Variants of a minibinder against a Bacillota flavin-nucleotide-binding protein

A helical phenylalanine, met by three hydrophobic binder side chains, marked the site on the target, a flavin-nucleotide-binding protein from Bacillota. The 94-residue starting minibinder covered this site with its N-terminal loop, two helices and the loop between them. All structures and binding effects were computed, and none was measured.

Target sequence: MLPDKVRKLFQEHLWYIATYGDEPNVVPVGFKCVCDDGRLAIGAVLLETTLENIKANGKIAVSCANPLTGEAYQIKGTAKIVTEGEAYEHYQKLTEDTFKGTMSLKCAVIITPEKLINCSPNEHNKEDISL

Starting binder: SNMFGPSASDLLFLIQMGLDSLSEFKNGQKSVFKTVDDVVDITIGVAENVILNLKKHPGDKELRKQAIKLIDVALQYAGPKKAKRLNELKKKIQ

The predicted pose of the binder on its target:
């Protein structure tokens, strides 16, 4: 389970997600949540290369920072693409409500955190927290 | 209980995407959205989500400011029905 301060940061600030294939890929995501079970979820509307990379190797990193305080963490883990279940259905409805039919949800991505890395510019920088 | 509504940071990201797309259409540039009317529709959806977020966080001045900015720009392209809806949403955000 992620520490409460990390959960709050990830709930309140934008995520940047990193994946790789032949080269690194980094994109921001707006449809995202910290789930009650400690996993992360995203709704994939515009993602393409990210989904290809997840299908190929399942590896993902998520970066989140508070730009005002400098508090920052990286979560490394495994990603699973889903087209059913609570997260998928939630993001399907959110996509319909937000985009008014101009775009459709491709899938949801469920992220199981495995490692938490402190990226804040303080004495704890680069500390690893096994999950 | 789940956190299924977008956060203020998520909404600010969507607002910026809408503003960028309206600028692209104004300048005859390629947009991620097919038509400017699609961006008007998305502005309505984003504004509705902003209202829900502001019920939980009524003191978020930056979210209000940016949402109103997006609505004002989208109003330049909206037909009468959508303009009426945008003005209703704007009043609720103000």
């Amino acid at each position: 389970m992620l520490p409460d301060k990390v959960r709050k940061l990830f709930q309140e600030h934008l995520w940047y997600i990193a994946t790789y294939g032949d080269e690194p890929n980094v994109v921001p995501v707006g449809f995202k949540c910290v789930c009650d079970d400690g996993r992360l979820a995203i709704g994939a509307v515009l993602l393409e290369t990210t989904l290809e990379n997840i299908k190929a190797n399942g590896k993902i990193a998520v970066s989140c920072a508070n730009p005002l305080t400098g508090e920052a963490y990286q979560i490394k883990g495994t990603a699973k693409i889903v087209t059913e279940g609570e997260a998928y259905e939630h993001y399907q409805k959110l996509t319909e409500d937000t985009f008014k039919g101009t775009m459709s949800l491709k899938c949801a991505v469920i992220i199981t955190p495995e490692k938490l890395i402190n990226c804040s510019p303080n004495e704890h920088n680069k500390e690893d927290i096994s999950l | 209980s789940n956190m299924f509504g977008p956060s203020a940071s998520d909404l600010l990201f969507l607002i910026q995407m809408g503003l960028d797309s309206l600028s692209e259409f104004k300048n005859g540039q390629k947009s991620v959205f097919k038509t400017v009317d699609d961006v008007v529709d998305i502005t309505i959806g984003v504004a509705e989500n902003v209202i829900l977020n502001l019920k939980k966080h009524p003191g978020d001045k930056e979210l209000r400011k940016q949402a109103i900015k997006l609505i004002d720009v989208a109003l330049q392209y909206a037909g009468p029905k959508k303009a009426k809806r945008l003005n209703e949403l704007k009043k609720k955000i103000q």

Every swap was made in the binder. Each variant was compared with the reference, the best design up to that point.

1. Phe4 to Tyr was paired with Gly45 to Thr. Phe4, in the N-terminal loop, lay against target Glu86 and His90, with a backbone hydrogen bond to the latter; Gly45, in helix 2, grazed target Asp97, Thr98 and Lys100. Under this variant, interaction was predicted to be strongly disfavoured. No reliable placement of the binder emerged, so neither swap could be singled out.

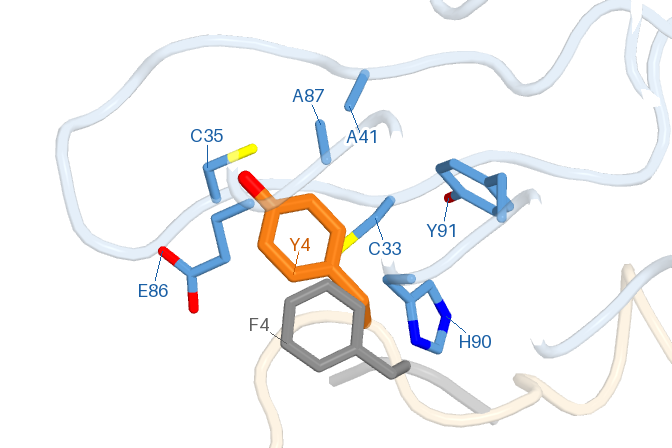
Phe4 to Tyr near target Cys33, Glu86 and His90, with the old side chain gray, the new one orange and target residues blue. Each close-up shows one of several predicted models, with close polar atoms joined by dashes; the text follows the consensus of the predictions, so the two can differ.

2. Met3 to Gln altered a loop residue that brushed target Lys32, Cys33 and Val34. The computed result was no real change from the reference, which stayed. Gln3 met target Cys33, Cys35 and Asp36 and hydrogen-bonded to the Asp36 backbone, without evident benefit.

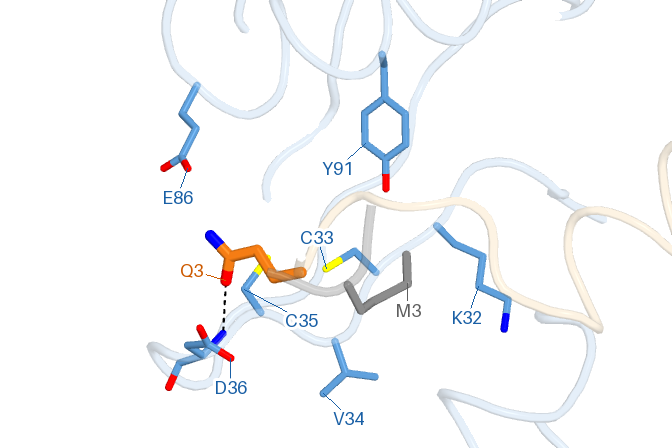
Met3 to Gln beside target Cys33, Cys35 and Asp36.

3. Ser9 to Val and Asp10 to Glu changed helix 1. Ser9 touched target His13 and hydrogen-bonded to the target backbone at Glu12 and Leu14; Asp10 touched target Gly30 and formed a salt bridge with Lys32. Binding was expected to be neither stronger nor weaker. Val9 rested on target His13 and Leu14, and Glu10 hydrogen-bonded to the Lys32 backbone, perhaps offsetting the lost bonds. Neither swap was kept.

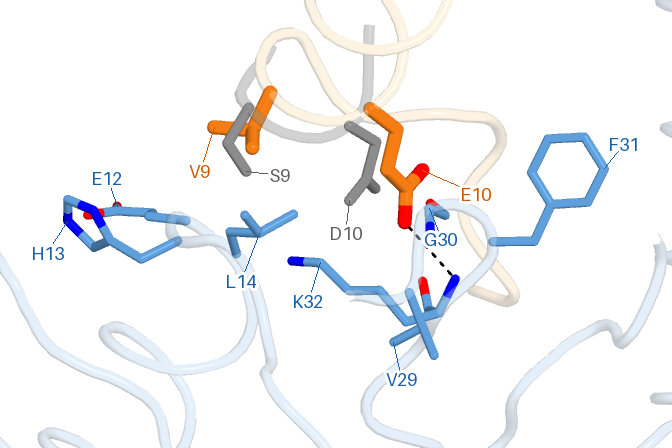
Ser9 to Val and Asp10 to Glu, with target His13, Leu14, Gly30 and Lys32.

4. Ser1 to Asn changed the binder's first residue, which skimmed target Asp36. The swap was modelled as neutral for binding and left out. Asn1 remained just as peripheral, although binder Met3 gained contact with target Cys35.

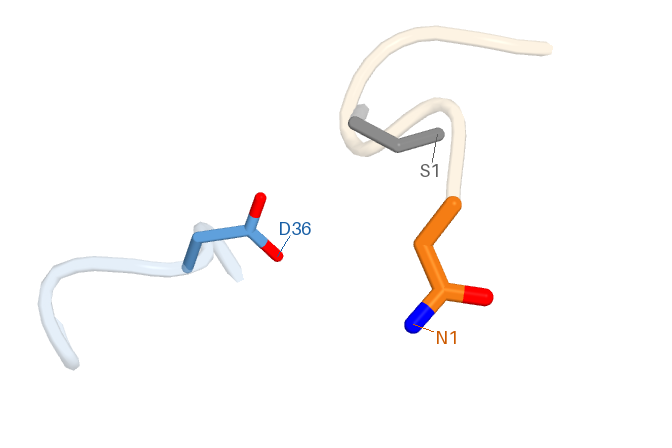
Ser1 to Asn near target Asp36.

5. Asp38 to Ala came with Gly45 to Tyr in helix 2. Asp38 leaned on target Thr102, and Gly45 lay near target Asp97, Thr98 and Lys100. The prediction heavily disfavoured interaction, and the reference stood. Again no dependable complex resulted. Both variants that enlarged Gly45 had ended this way, suggesting crowding, though neither isolated that swap.

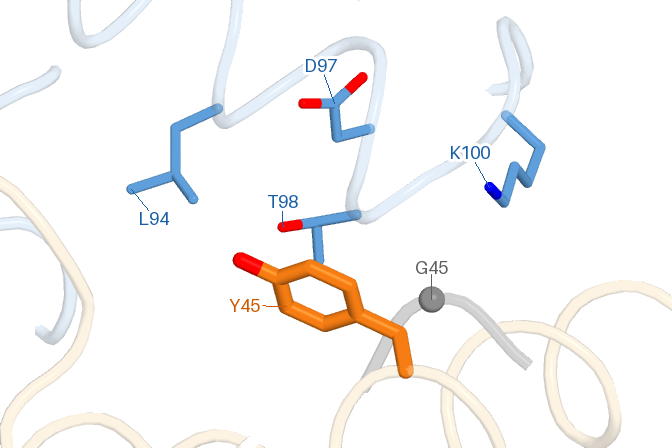
Gly45 to Tyr among target Leu94, Asp97, Thr98 and Lys100.

6. Asn49 to Gln lengthened a helix 2 side chain that hydrogen-bonded to target Thr98. This registered as a large predicted improvement and became the reference. Gln49 traded the bond for packing against target Leu94, while binder Ser7 gained contact with target Glu12. The extra methylene probably let the side chain reach the leucine's nonpolar surface.

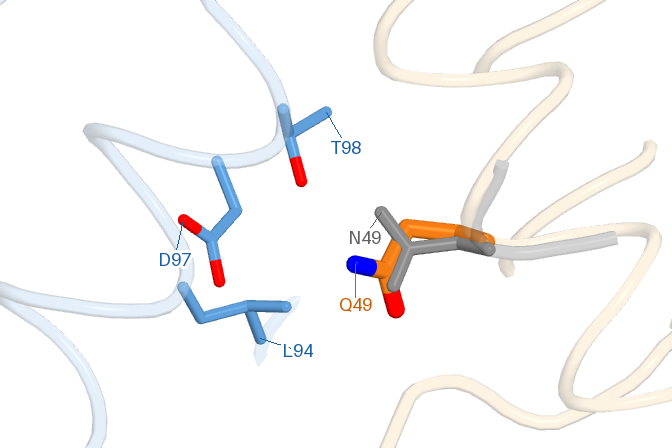
Asn49 to Gln beside target Leu94, Asp97 and Thr98.

7. Gly45 to Ser added a small side chain where helix 2 skirted target Asp97, Thr98 and Lys100. There was reason to expect much weaker binding, and glycine stayed. Ser45 hydrogen-bonded to the Asp97 backbone and touched Thr98, but binder Asp41 and Glu48 lost their packing and salt bridge, respectively, with target Lys100. Even serine seemed too large for this close approach.

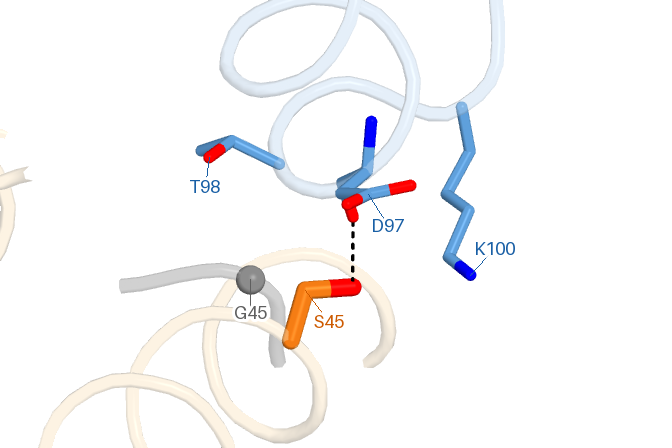
Gly45 to Ser facing target Asp97, Thr98 and Lys100.

8. Leu14 to Phe, in helix 1, accompanied Glu48 to Gln, in helix 2. Binder Leu14 lightly touched target Phe31 and Thr98, while Glu48 formed the salt bridge with target Lys100. Together the swaps were a predicted setback and were dropped. Phe14 settled against target Gly30 and Phe31, and Gln48 hydrogen-bonded to Lys100. Losing the charge pair may have outweighed the added packing, but the effects were not separated.

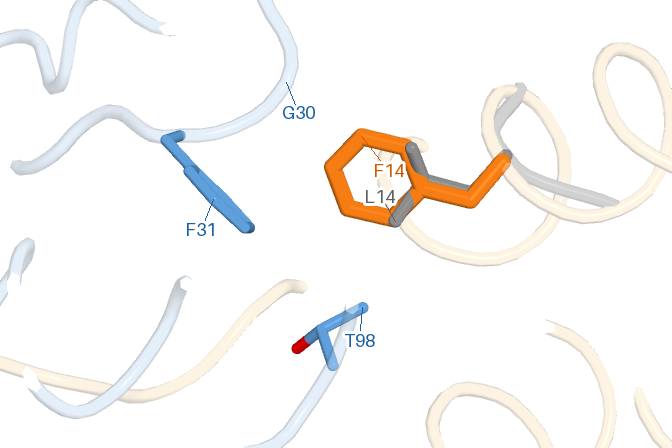
Leu14 to Phe near target Gly30, Phe31 and Thr98.

9. Ser7 to Lys replaced a loop residue resting against target Glu12. Under this variant, modelled interaction was sharply disfavoured, so serine remained. Lys7 only grazed target Gln11, Lys32 and Cys33; binder Ser9 lost its hold on target Glu12 and His13, and binder Asp10 left target Gly30. The long, positive side chain probably unsettled the start of helix 1.

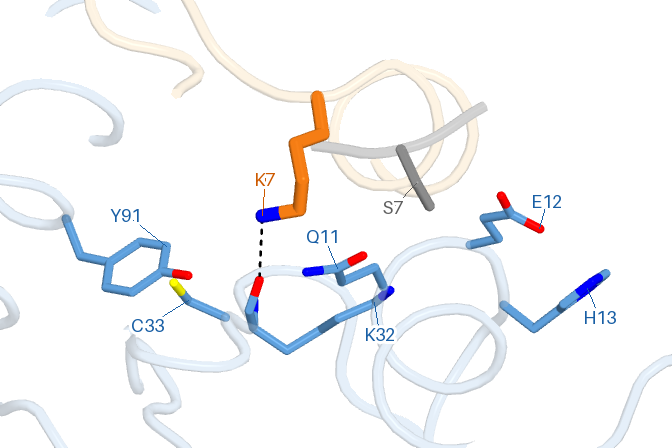
Ser7 to Lys among target Gln11, Glu12, Lys32 and Cys33.

10. Met3 to Tyr was combined with Phe4 to Pro. In the reference, Met3 brushed target Cys33 and Glu86, while Phe4 touched Cys33 and made a backbone hydrogen bond to target His90. The pair was a computed improvement and became the reference. Tyr3 nestled among target Cys33, Cys35, Glu86, Ala87 and His90, and Pro4 preserved its predecessor's contacts. Filling this pocket, stiffening the loop, or both could have helped.

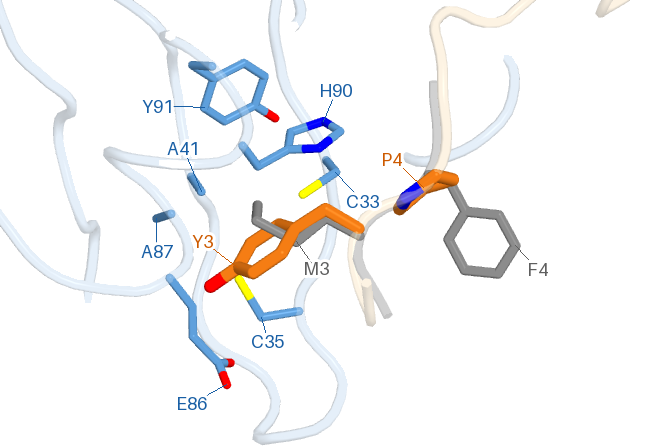
Met3 to Tyr and Phe4 to Pro, with target Cys33, Cys35, Glu86, Ala87 and His90.

11. Ser1 to Asn recurred, now with Ser1 lacking any stable target contact. Expected binding was essentially unchanged, and the swap was not kept. Asn1 merely skimmed target Asp36 and Glu86, consistent with a loosely held terminus.

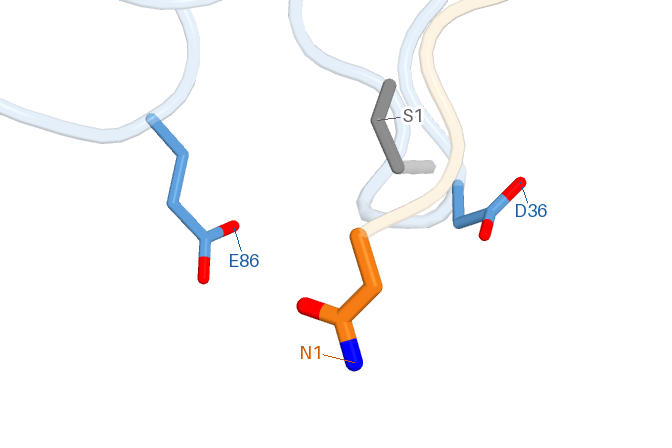
Ser1 to Asn near target Asp36 and Glu86, with the old binder overlaid on the new pose.

12. Asp41 to Gln and Ile42 to Leu changed helix 2 neighbours that touched target Lys100 and Phe99, respectively. Introduced together, they were predicted to be neutral and were set aside. Both contacts survived, with Gln41 also reaching target Thr102 and Leu42 target Thr98. These positions appeared to tolerate modest changes.

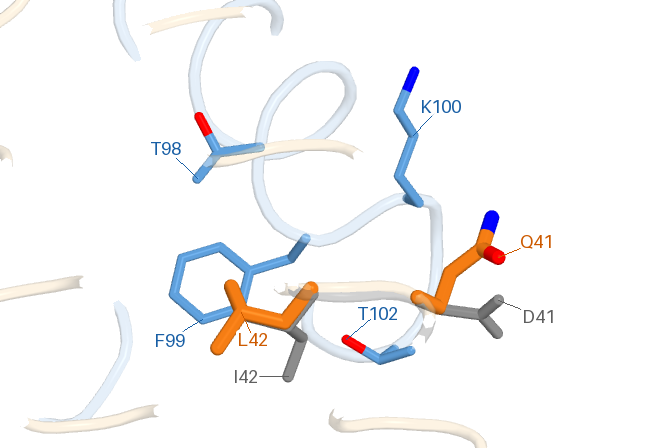
Asp41 to Gln and Ile42 to Leu, with target Thr98, Phe99, Lys100 and Thr102.

13. Pro6 to Ile replaced a loop residue lying on target Leu94. Interaction was disfavoured in the prediction, and proline stayed. Ile6 retained Leu94 and added target Phe31, but binder Ser7 lost contact with target Glu12. Proline's constraint on the backbone may have mattered more than extra hydrophobic surface.

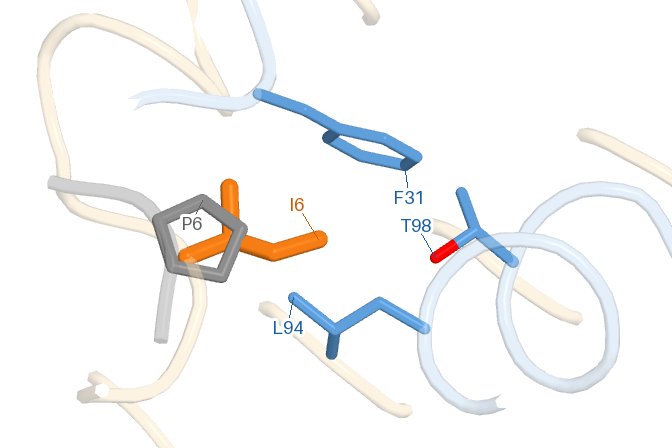
Pro6 to Ile beside target Phe31, Leu94 and Thr98.

14. Tyr3 to Phe came with Asp10 to Leu. Tyr3 occupied the pocket by target Cys33 and His90; Asp10 touched target Gly30 and paired with the charge of Lys32. The computed result was a large regression from the reference, which stood. Phe3 kept most pocket contacts, whereas Leu10 lay on target Gly30 and Phe31 without the salt bridge, and binder Ser7 and Ser9 lost contacts. Having no polar link to Lys32, which Glu10 had still offered, was a plausible but unisolated cause.

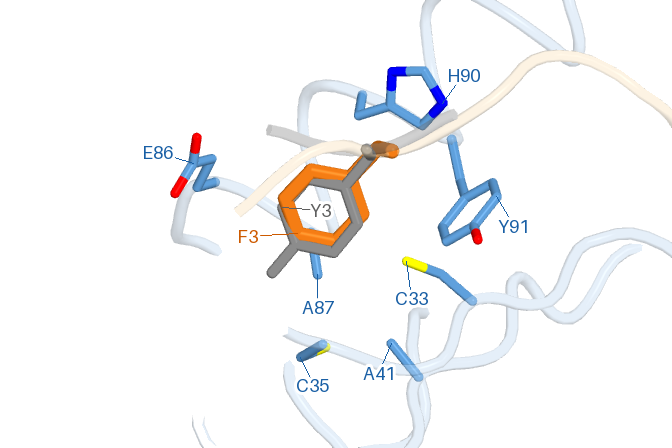
Tyr3 to Phe among target Cys33, Glu86, Ala87, His90 and Tyr91.

15. Tyr3 to Phe was next paired with Ile42 to Val, changing the pocket residue and a contact with target Phe99. There was reason to expect about equal binding, so the reference remained. Phe3 held the same pocket contacts, and Val42 touched target Phe99 and Thr102, though binder Pro4 lost its hydrogen bond. The tyrosine hydroxyl seemed dispensable, pointing further to Leu10 in the previous variant.

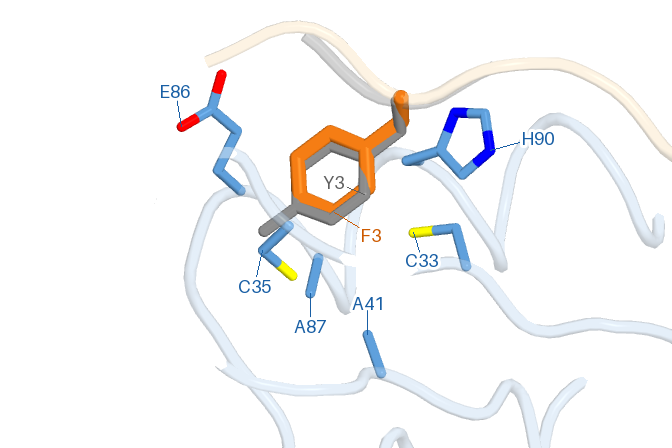
Tyr3 to Phe among target Cys33, Cys35, Glu86, Ala87 and His90.

16. Val32 to Phe enlarged a residue in the loop between the helices that touched target Leu46. This swap was a modelled setback for binding and was discarded. Phe32 kept Leu46 and added target Met103, so the contacts did not explain the decline.

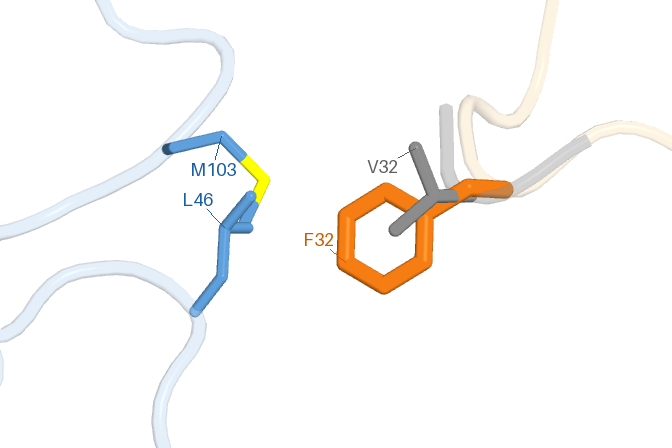
Val32 to Phe beside target Leu46 and Met103.

17. Tyr3 to Asp accompanied Leu14 to Val. Tyr3 filled its pocket, and binder Leu14 grazed target Phe31 and Thr98. Under this variant, predicted interaction was strongly disfavoured, and neither swap was retained. Asp3 hydrogen-bonded to target His90 and touched Cys33 but lost the rest of the pocket; binder Pro4 lost its contacts, and Val14 only brushed Thr98. A short, charged group probably suited the partly nonpolar pocket poorly, though Val14 may have contributed.

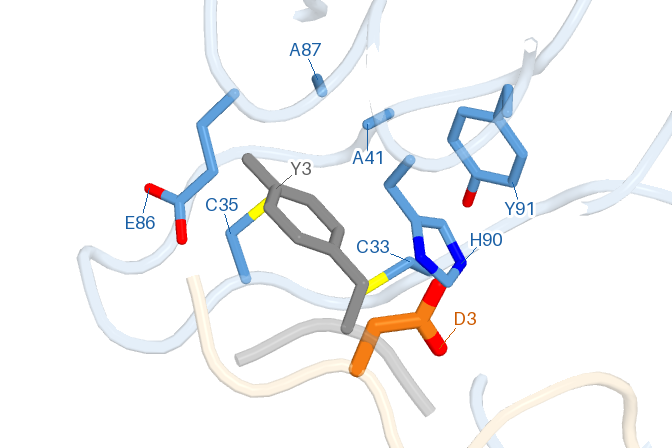
Tyr3 to Asp near target Cys33, Cys35, Glu86 and His90.

18. Tyr3 to Leu was combined with Ile42 to Phe. Tyr3 contacted target Cys33, Cys35, Glu86, Ala87 and His90, and Ile42 lay on target Phe99. The pair registered as a predicted improvement on the reference and was kept. Leu3 preserved the pocket contacts, Phe42 covered target Thr98 and Phe99, and binder Ser1 and the Asn2 backbone gained hydrogen bonds to target His90 and Glu86, respectively. Aromatic packing or a better-seated terminus may have helped, but neither swap was tested alone.

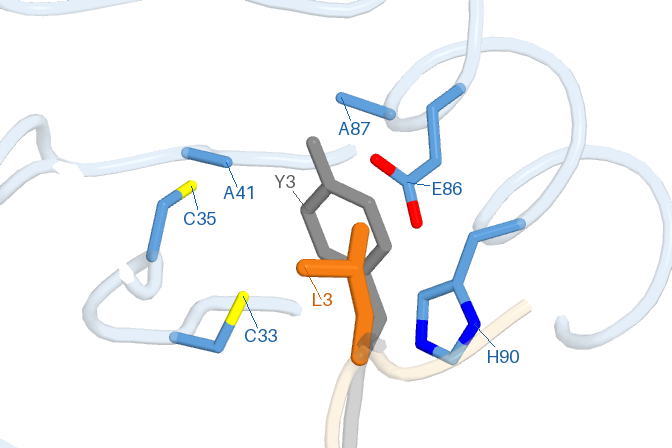
Tyr3 to Leu among target Cys33, Cys35, Glu86, Ala87 and His90.

Variant 18 was the best overall, ranking far above the start with a confidently predicted interface. Relative to the start, it carried Met3 to Leu, Phe4 to Pro, Ile42 to Phe and Asn49 to Gln.

Final binder: SNLPGPSASDLLFLIQMGLDSLSEFKNGQKSVFKTVDDVVDFTIGVAEQVILNLKKHPGDKELRKQAIKLIDVALQYAGPKKAKRLNELKKKIQ

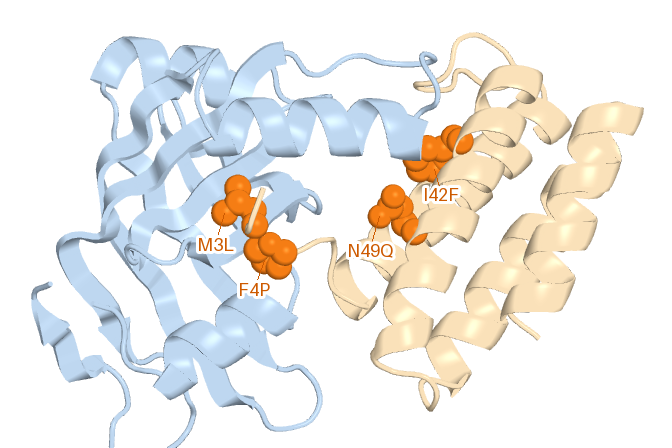
The final complex, with the target pale blue, the binder pale orange and side chains differing from the start as orange spheres.

Against this target, the predictions favoured leucine or an aromatic residue at binder position 3, filling the pocket between target Cys33, Cys35 and His90, in a loop with prolines at 4 and 6. They favoured a small Ser7 beside target Glu12 and an acidic residue at 10 beside target Lys32. On helix 2, they preferred Gln49 against target Leu94, the clearest single gain, along with a hydrophobic residue at 42 on target Phe99 and probably a negative charge at 48 for target Lys100. Binder Phe13, Met17 and Phe33 supplied further hydrophobic contacts but were never varied. The predictions argued against enlarging Gly45 and against Ile6, Lys7 or Phe32 in the binder, and, less certainly because they came in paired swaps, against Asp3 and Leu10.